The target, a DUF4367 domain-containing protein from Halobacillus, has the sequence: MWKRFGVLIFLLFMISACSSKTHAVPSGYHSYNMEKVSSAVEQLEFQPDLPEYIPVPMISVVSDIYQDEGTELMDLSFYTPDNDLLTIKFSQEEIDTPWIAPEELSILDNIDGFYEDNRFSKKLTWEKDGVTYLMTYRASVASEAGNEQSVTRQQLVEVARSFHS

The starting binder, a 121-residue nanobody, has the sequence: EVQLLESGGGEVQPGGSLRLSCAASGFLSSIDEASWYRQAPGKQREWVSTISRGGSTDYAESVKGRFTISRDNAKNTLYLQMSSLRAEDTAVYYCAAFYFGTNPPDFREYWGQGTLVTVKP

The predicted pose of the binder on its target:
């Protein structure tokens, strides 16, 4: 009696022990605490789209909502264990940031944006439905932890595409 | 916060020299990377030179051997010594500083308003 039940129980536990992710995340991309981020954006007077995934594993997310000359802005900041930083700004107006030599590119069929790598950060900006997005990534200065984990132009564009898919 | 102000631009003959200065209103020693960029008329801004916190320097190929970047932390000043100037060096020169924060992670970029260098044809 006991032998047959024990074997079935073990087989069921072995099968059910497989972990699963909460989202269909592409290989090489990562989920994040979307509930915390969604709760933060609910405080805005506008509703930005959010990324479905991010290009590196982040351990923390911080949000800040502020006013700049009567314009509401939100910053989301994502940190890695290796001290990489990904920041996303949302606004209904242009976001003031210095551009050196931005390159125009396509994010989606009907969405164009601008990308720049100024040697110390990578920036990607675009606009959809009256919302301006500015995504900024910088690798760790210490670099011993992040030498080969630098986020690429293509990864940032793919993350930007995930906002609007 | 760091504020940057460039000076030392002007008109010069080909083959001449100029020294650009960038005065910082904060501790330049806390900045991780300090750089010069330039923008020629009708062109995009381009990188010229960088000096790291540790003193390592790097230069664009177009200026290597003619320009020298340096910093004086006691004076909170970044310098660009330009020699053997050519007409192609005519541009507005911008000082930039980049801060890579830890605890918490942060990133700041600071830019000056530029100083004009004109090398007469």
């Amino acid at each position: 009696m006991w032998k047959r039940f024990g074997v079935l129980i073990f087989l069921l536990f072995m099968i059910s022990a497989c972990s699963s992710k909460t989202h269909a995340v592409p290989s090489g991309y990562h989920s994040y605490n979307m509930e915390k981020v969604s709760s933060a954006v609910e405080q805005l007077e506008f509703q930005p789209d959010l990324p479905e995934y991010i290009p590196v594993p982040m351990i923390s997310v911080v949000s800040d909502i502020y006013q700049d000359e009567g314009t509401e802005l939100m910053d989301l900041s994502f940190y890695t264990p290796d001290n990489d930083l990904l920041t996303i700004k949302f606004s209904q107006e242009e976001i003031d940031t210095p551009w050196i030599a931005p390159e125009e590119l396509s994010i989606l069929d009907n969405i164009d944006g601008f990308y720049e790598d100024n040697r110390f950060s990578k920036k990607l900006t675009w606009e959809k439905d009256g919302v301006t997005y500015l995504m900024t990534y910088r690798a760790s200065v210490a670099s011993e932890a992040g030498n080969e984990q630098s986020v690429t132009r293509q990864q940032l564009v793919e993350v930007a595409r995930s906002f609007h898919s | 916060e760091v504020q940057l102000l460039e000076s030392g631009g002007g008109e010069v003959q080909p083959g001449g020299s100029l020294r650009l200065s960038c005065a910082a209103s904060g501790f330049l020693s806390s900045i991780d990377e300090a750089s010069w960029y330039r923008q020629a008329p009708g062109k995009q801004r381009e990188w010229v030179s960088t000096i790291s916190r540790g003193g390592s320097t790097d230069y664009a190929e177009s200026v290597k051997g003619r320009f020298t970047i340096s910093r004086d932390n006691a004076k909170n000043t970044l310098y660009l010594q330009m020699s053997s100037l050519r007409a192609e060096d005519t541009a507005v020169y911008y000082c930039a500083a980049f801060y890579f924060g830890t605890n918490p992670p942060d990133f700041r970029e600071y830019w000056g308003q530029g100083t004009l260098v004109t090398v007469k044809p």

The site spans strands and loops of the target. All three of the binder's complementarity-determining regions (CDRs) converge on target Phe120, and CDR3 also reaches target Tyr79, Asn83, Lys123 and Arg138. The framework lies against target Pro98, Ile100 and Arg119. Numbering is sequential along each chain, and residues belong to the binder unless assigned to the target. All structures and binding effects come from computation rather than measurement. Each trial is compared with the incumbent, the best design so far.

Trial 1 combines Pro105 to Leu with Asp106 to Glu, and predicted binding is far worse than for the starting design. Originally, Pro105 in CDR3 rests on target Tyr79 and Asn83, while the Asp106 backbone hydrogen-bonds to target Arg138. The variant cannot be placed reliably, and the mutations' effects cannot be separated.

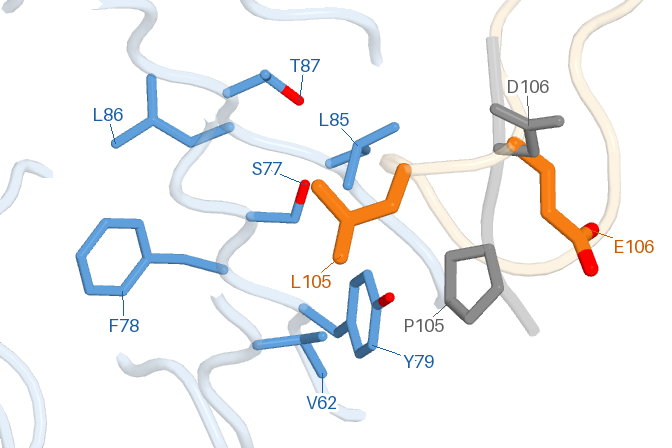
Pro105 to Leu and Asp106 to Glu are overlaid on the earlier pose, with old side chains gray, new ones orange, and target residues, including Tyr79 and Leu85, blue. The close-ups each come from a single predicted structure, whose polar contacts are dashed; the text goes by what most predictions agree on, which may be fewer bonds.

In trial 2, the sequence containing Asp32 to Asn and Glu33 to Tyr is predicted to bind far more tightly. In CDR1, position 32 makes no lasting target contact in either form. Tyr33 keeps the contact Glu33 made with target Phe120, and adds packing and a backbone hydrogen bond at target Ala142. An aromatic ring with a hydroxyl plausibly suits this nonpolar patch better than a carboxylate, although neither mutation is tested alone. Both enter the incumbent.

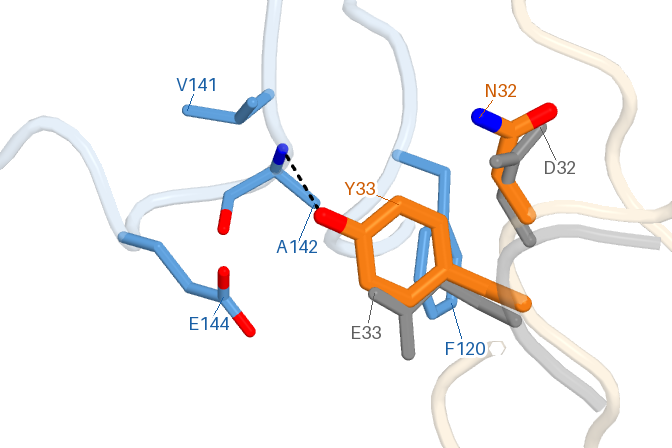
Asp32 to Asn and Glu33 to Tyr are shown with target Phe120, Val141 and Ala142.

With Ser52 to Leu in trial 3, the binder likely ranks below the incumbent in predicted affinity. Neither side chain at this CDR2 position steadily touches the target, so the contacts do not explain the loss.

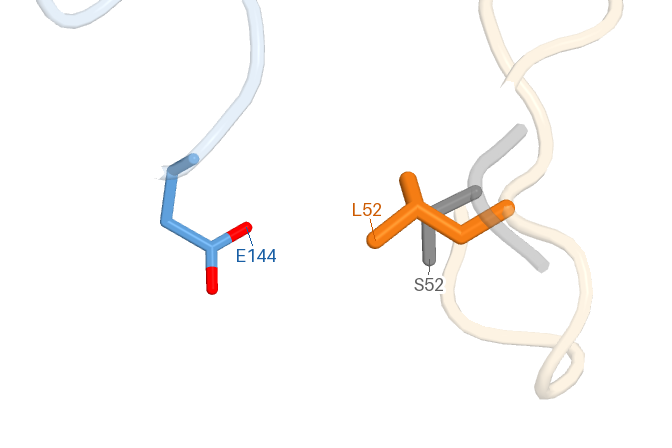
Ser52 to Leu is shown with target Glu144.

In trial 4, computed affinity after Pro105 to Ala stands far below that of the incumbent. The ring that lay against target Tyr79 and Asn83 is gone, and no dependable binding mode emerges. Proline may both supply a packing surface and hold CDR3 in shape.

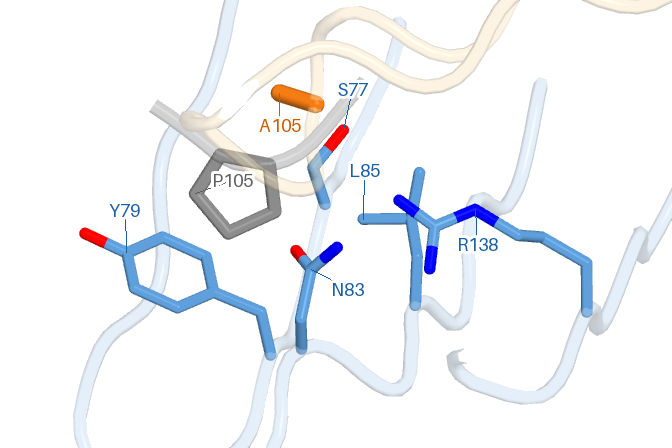
Pro105 to Ala is overlaid on the earlier pose beside target Tyr79 and Asn83.

Introduced into the incumbent in trial 5, Glu109 to Asp greatly loosens predicted binding. Glu109 in CDR3 contacts target Pro98 and forms a salt bridge with target Lys123, whereas the variant's placement is uncertain. Aspartate keeps the charge but is a methylene shorter, which suggests that reach matters.

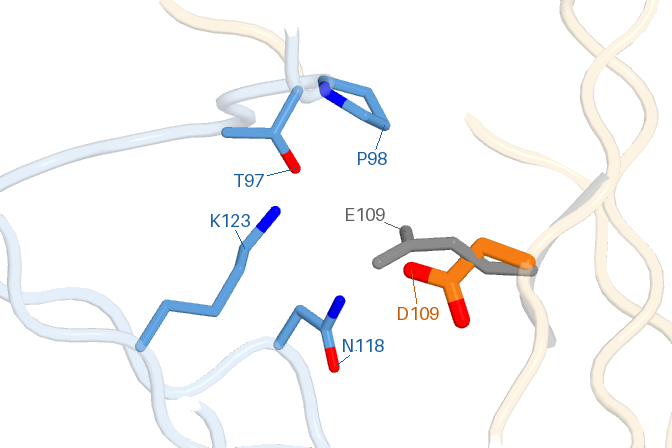
Glu109 to Asp is overlaid on the earlier pose beside target Pro98 and Lys123.

Trial 6 pairs Tyr33 to Thr with Pro105 to Gln, and modelled binding is far worse than the incumbent's. No reliable complex results. Threonine is probably too short to span target Phe120 and Ala142, and flexible, polar glutamine may replace proline poorly at target Tyr79. Either could account for the loss.

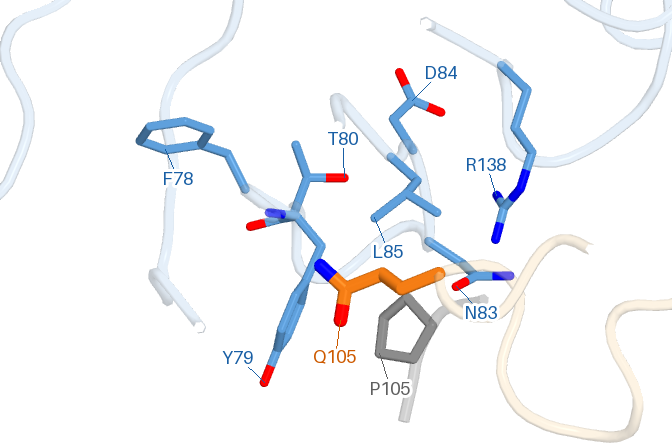
Pro105 to Gln is overlaid on the earlier pose near target Tyr79, Asn83 and Leu85.

In trial 7, the sequence containing Tyr33 to Leu and Phe98 to Arg is expected to bind far more loosely. Both original rings touch target Phe120, and the variant has no well-defined placement. Leucine cannot hydrogen-bond to target Ala142 as tyrosine does, and arginine brings charge into an aromatic cluster, so both may contribute.

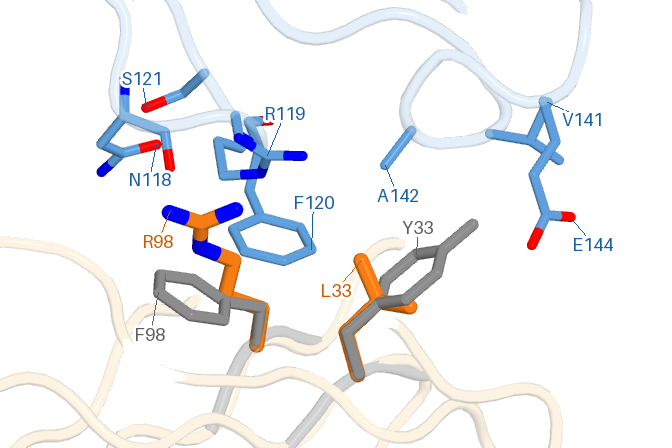
Tyr33 to Leu and Phe98 to Arg are overlaid on the earlier pose around target Phe120 and Ala142.

With Pro105 to Phe in trial 8, the binder is predicted to rank far below the incumbent. A benzene ring could in principle stack on target Tyr79, where proline sat, but no convincing arrangement appears. Since small and large nonpolar replacements both fare badly, proline's shape and backbone constraint probably matter more than hydrophobicity.

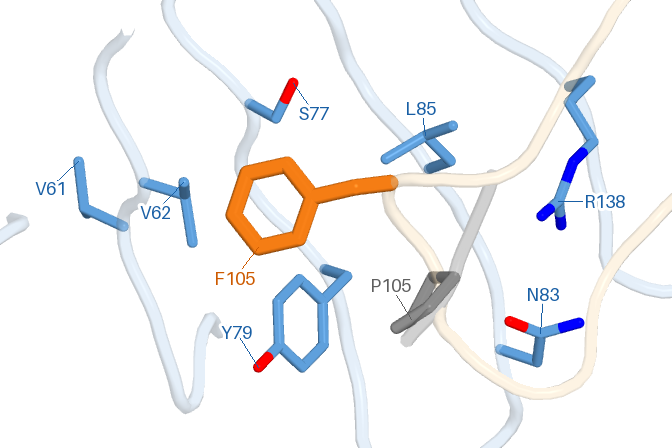
Pro105 to Phe is overlaid on the earlier pose near target Tyr79, Asn83 and Leu85.

In trial 9, predicted affinity after Thr102 to Leu stands below that of the incumbent. Thr102 in CDR3 sits against target Asn83, which leucine only grazes. A compact, polar side chain seems a better neighbour for this amide.

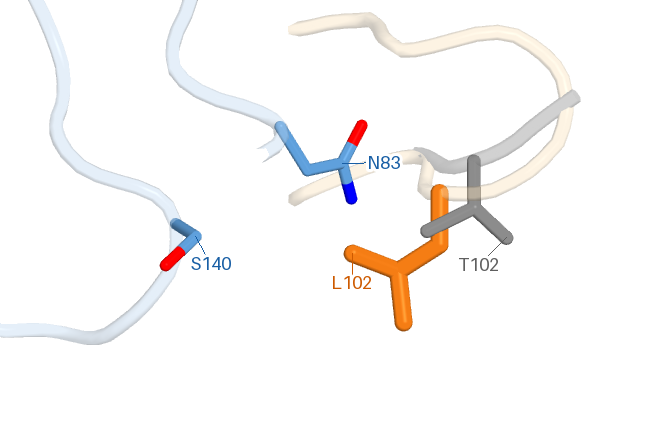
Thr102 to Leu is shown with target Asn83 and Ser140.

Introduced together in trial 10, Tyr33 to Glu and Asp106 to Asn greatly loosen computed binding. The first removes the side chain that engaged target Ala142. The second removes a negative charge near target Arg138, although the hydrogen bond there came from the binder's backbone. The variant's pose is unresolved, as is each mutation's share.

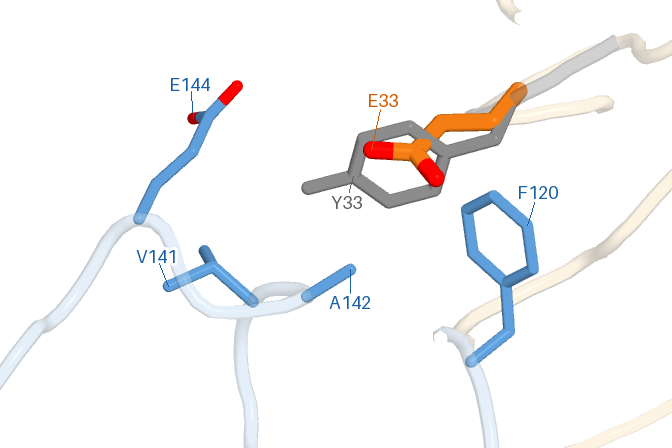
Tyr33 to Glu is overlaid on the earlier pose near target Phe120, Ala142 and Glu144.

Trial 11 combines Phe100 to Pro with Phe107 to Pro, and predicted binding is far worse. In the incumbent, Phe100 covers target Phe120, Arg138 and Ser140 through Ala142, while Phe107 meets target Ser121, Thr136 and Arg138. The variant finds no clear fit, perhaps because the prolines both remove aromatic surface and distort CDR3.

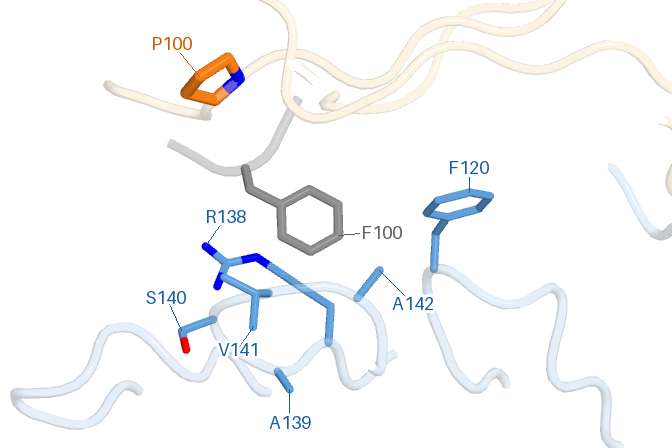
Phe100 to Pro is overlaid on the earlier pose among target Phe120, Arg138 and Val141.

In trial 12, the sequence containing Thr50 to Val and Glu109 to Gln is modelled as binding far more loosely. Valine removes a hydroxyl from a CDR2 contact with target Phe120, and glutamine cannot form the salt bridge with target Lys123. Lost charge pairing would agree with trial 5, but no trustworthy structure or single mutation establishes the cause.

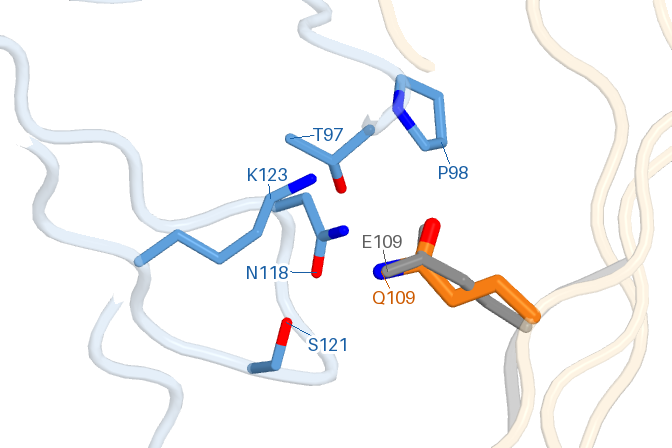
Glu109 to Gln is overlaid on the earlier pose near target Pro98, Asn118 and Lys123.

With Phe100 to Leu in trial 13, the binder is expected to rank far below the incumbent. Leucine retains contact with target Arg138 but loses target Phe120 and Ser140 through Ala142. The hydrogen bond from Tyr33 to target Ala142 also disappears, suggesting that the broad ring helps seat this target loop against CDR1.

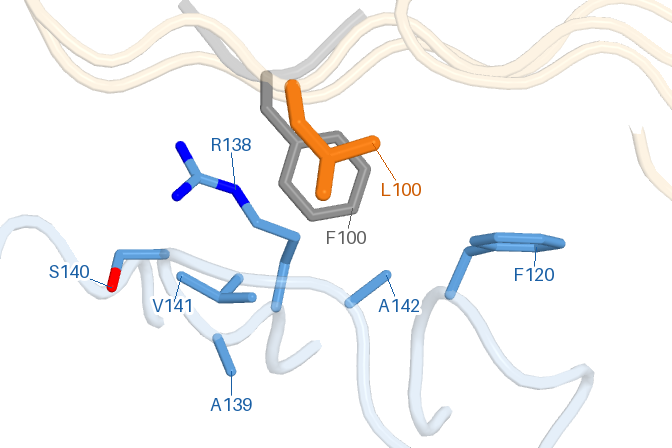
Phe100 to Leu is shown with target Phe120 and Arg138 through Ala142.

In trial 14, computed affinity after Ser35 to Ala stands above that of the incumbent. Serine at this CDR1 position only brushes target Phe120, whereas alanine settles against it. Removing the hydroxyl probably gives the ring a snugger, less polar surrounding. Ala35 is carried forward.

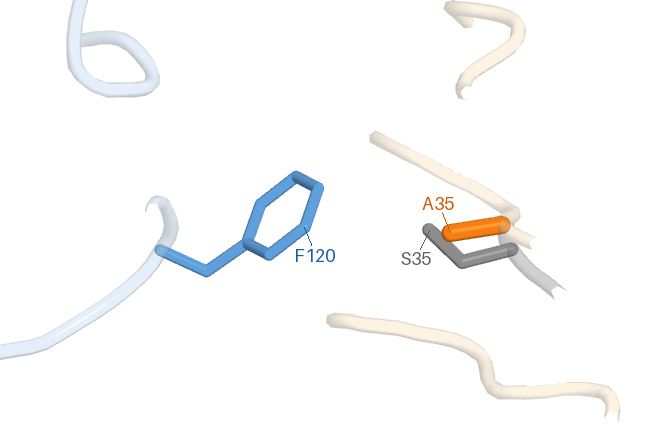
Ser35 to Ala is shown with target Phe120.

Introduced into the new incumbent in trial 15, Ala34 to Leu and Ala35 to Ser loosen predicted binding. Position 34 has no persistent target contact before or after, and Ser35 again makes only marginal contact with target Phe120. A hydrogen bond gained between Glu109 and target Asn118 does not compensate. Reversing trial 14 likely contributes, while the effect of Leu34 remains unclear.

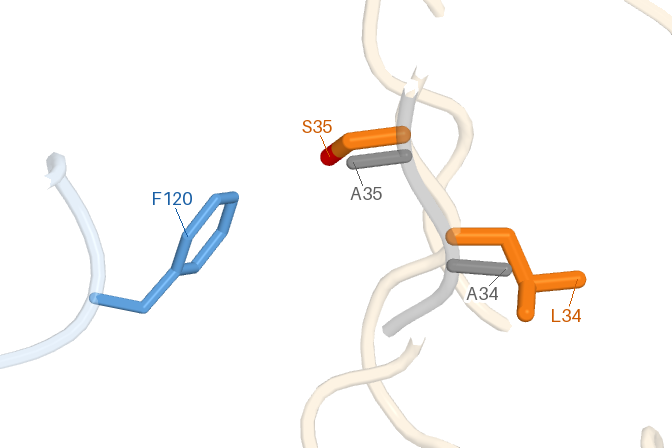
Ala34 to Leu and Ala35 to Ser are shown with target Phe120.

Trial 16 changes Phe107 to Leu, and predicted binding is about equivalent to the incumbent's. Leucine stays against target Arg138 but gives up target Phe120, Ser121 and Thr136. Elsewhere, Tyr37 gains contact with target Phe120, Pro104 meets target Tyr79, and Glu109 trades packing on target Pro98 for a hydrogen bond to target Asn118. These adjustments may offset the smaller side chain. The incumbent keeps Phe107.

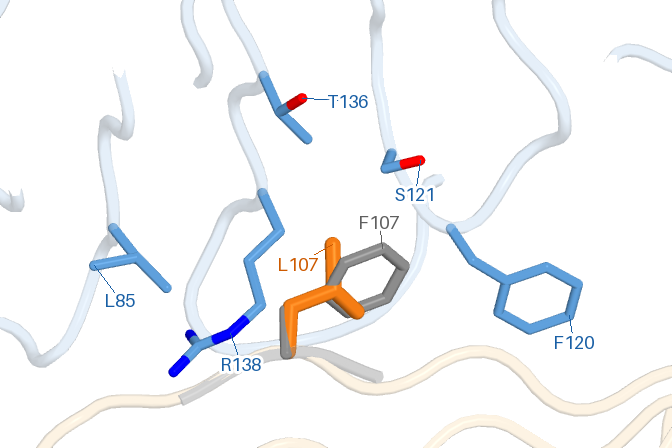
Phe107 to Leu is shown with target Phe120, Ser121, Thr136 and Arg138.

The best design overall comes from trial 14 and carries Asp32 to Asn, Glu33 to Tyr and Ser35 to Ala. Its interface is confidently modelled, and it is predicted to bind far better than the start.

Its sequence is: EVQLLESGGGEVQPGGSLRLSCAASGFLSSINYAAWYRQAPGKQREWVSTISRGGSTDYAESVKGRFTISRDNAKNTLYLQMSSLRAEDTAVYYCAAFYFGTNPPDFREYWGQGTLVTVKP

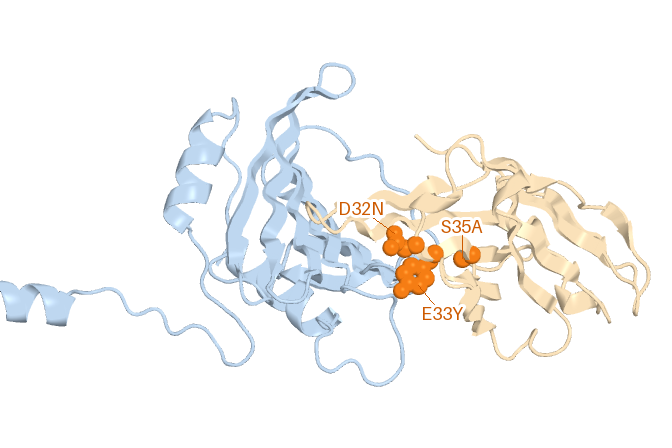
The final complex shows the target in pale blue and the binder in pale orange, with side chains that differ from the start as orange spheres.

The predictions favor a binder that surrounds target Phe120 with aromatic and small nonpolar side chains: Tyr33, which also hydrogen-bonds to the backbone of target Ala142, together with Ala35, Phe98 and Phe100. They also favor proline at 105 against target Tyr79, compact threonine at 102 beside target Asn83, and glutamate at 109, long enough to reach target Lys123. Position 107 accepts either phenylalanine or leucine against target Arg138. The salt bridge from Asp58 to target Arg119 and the framework contacts of Tyr37, Gln44, Arg45, Trp47 and Trp111 extend the interface but remain untested. The changes to avoid, by these predictions, are replacing Pro105, shrinking Phe100, shortening Glu109, placing leucine at 52 or 102, and probably adding charge or polarity against target Phe120.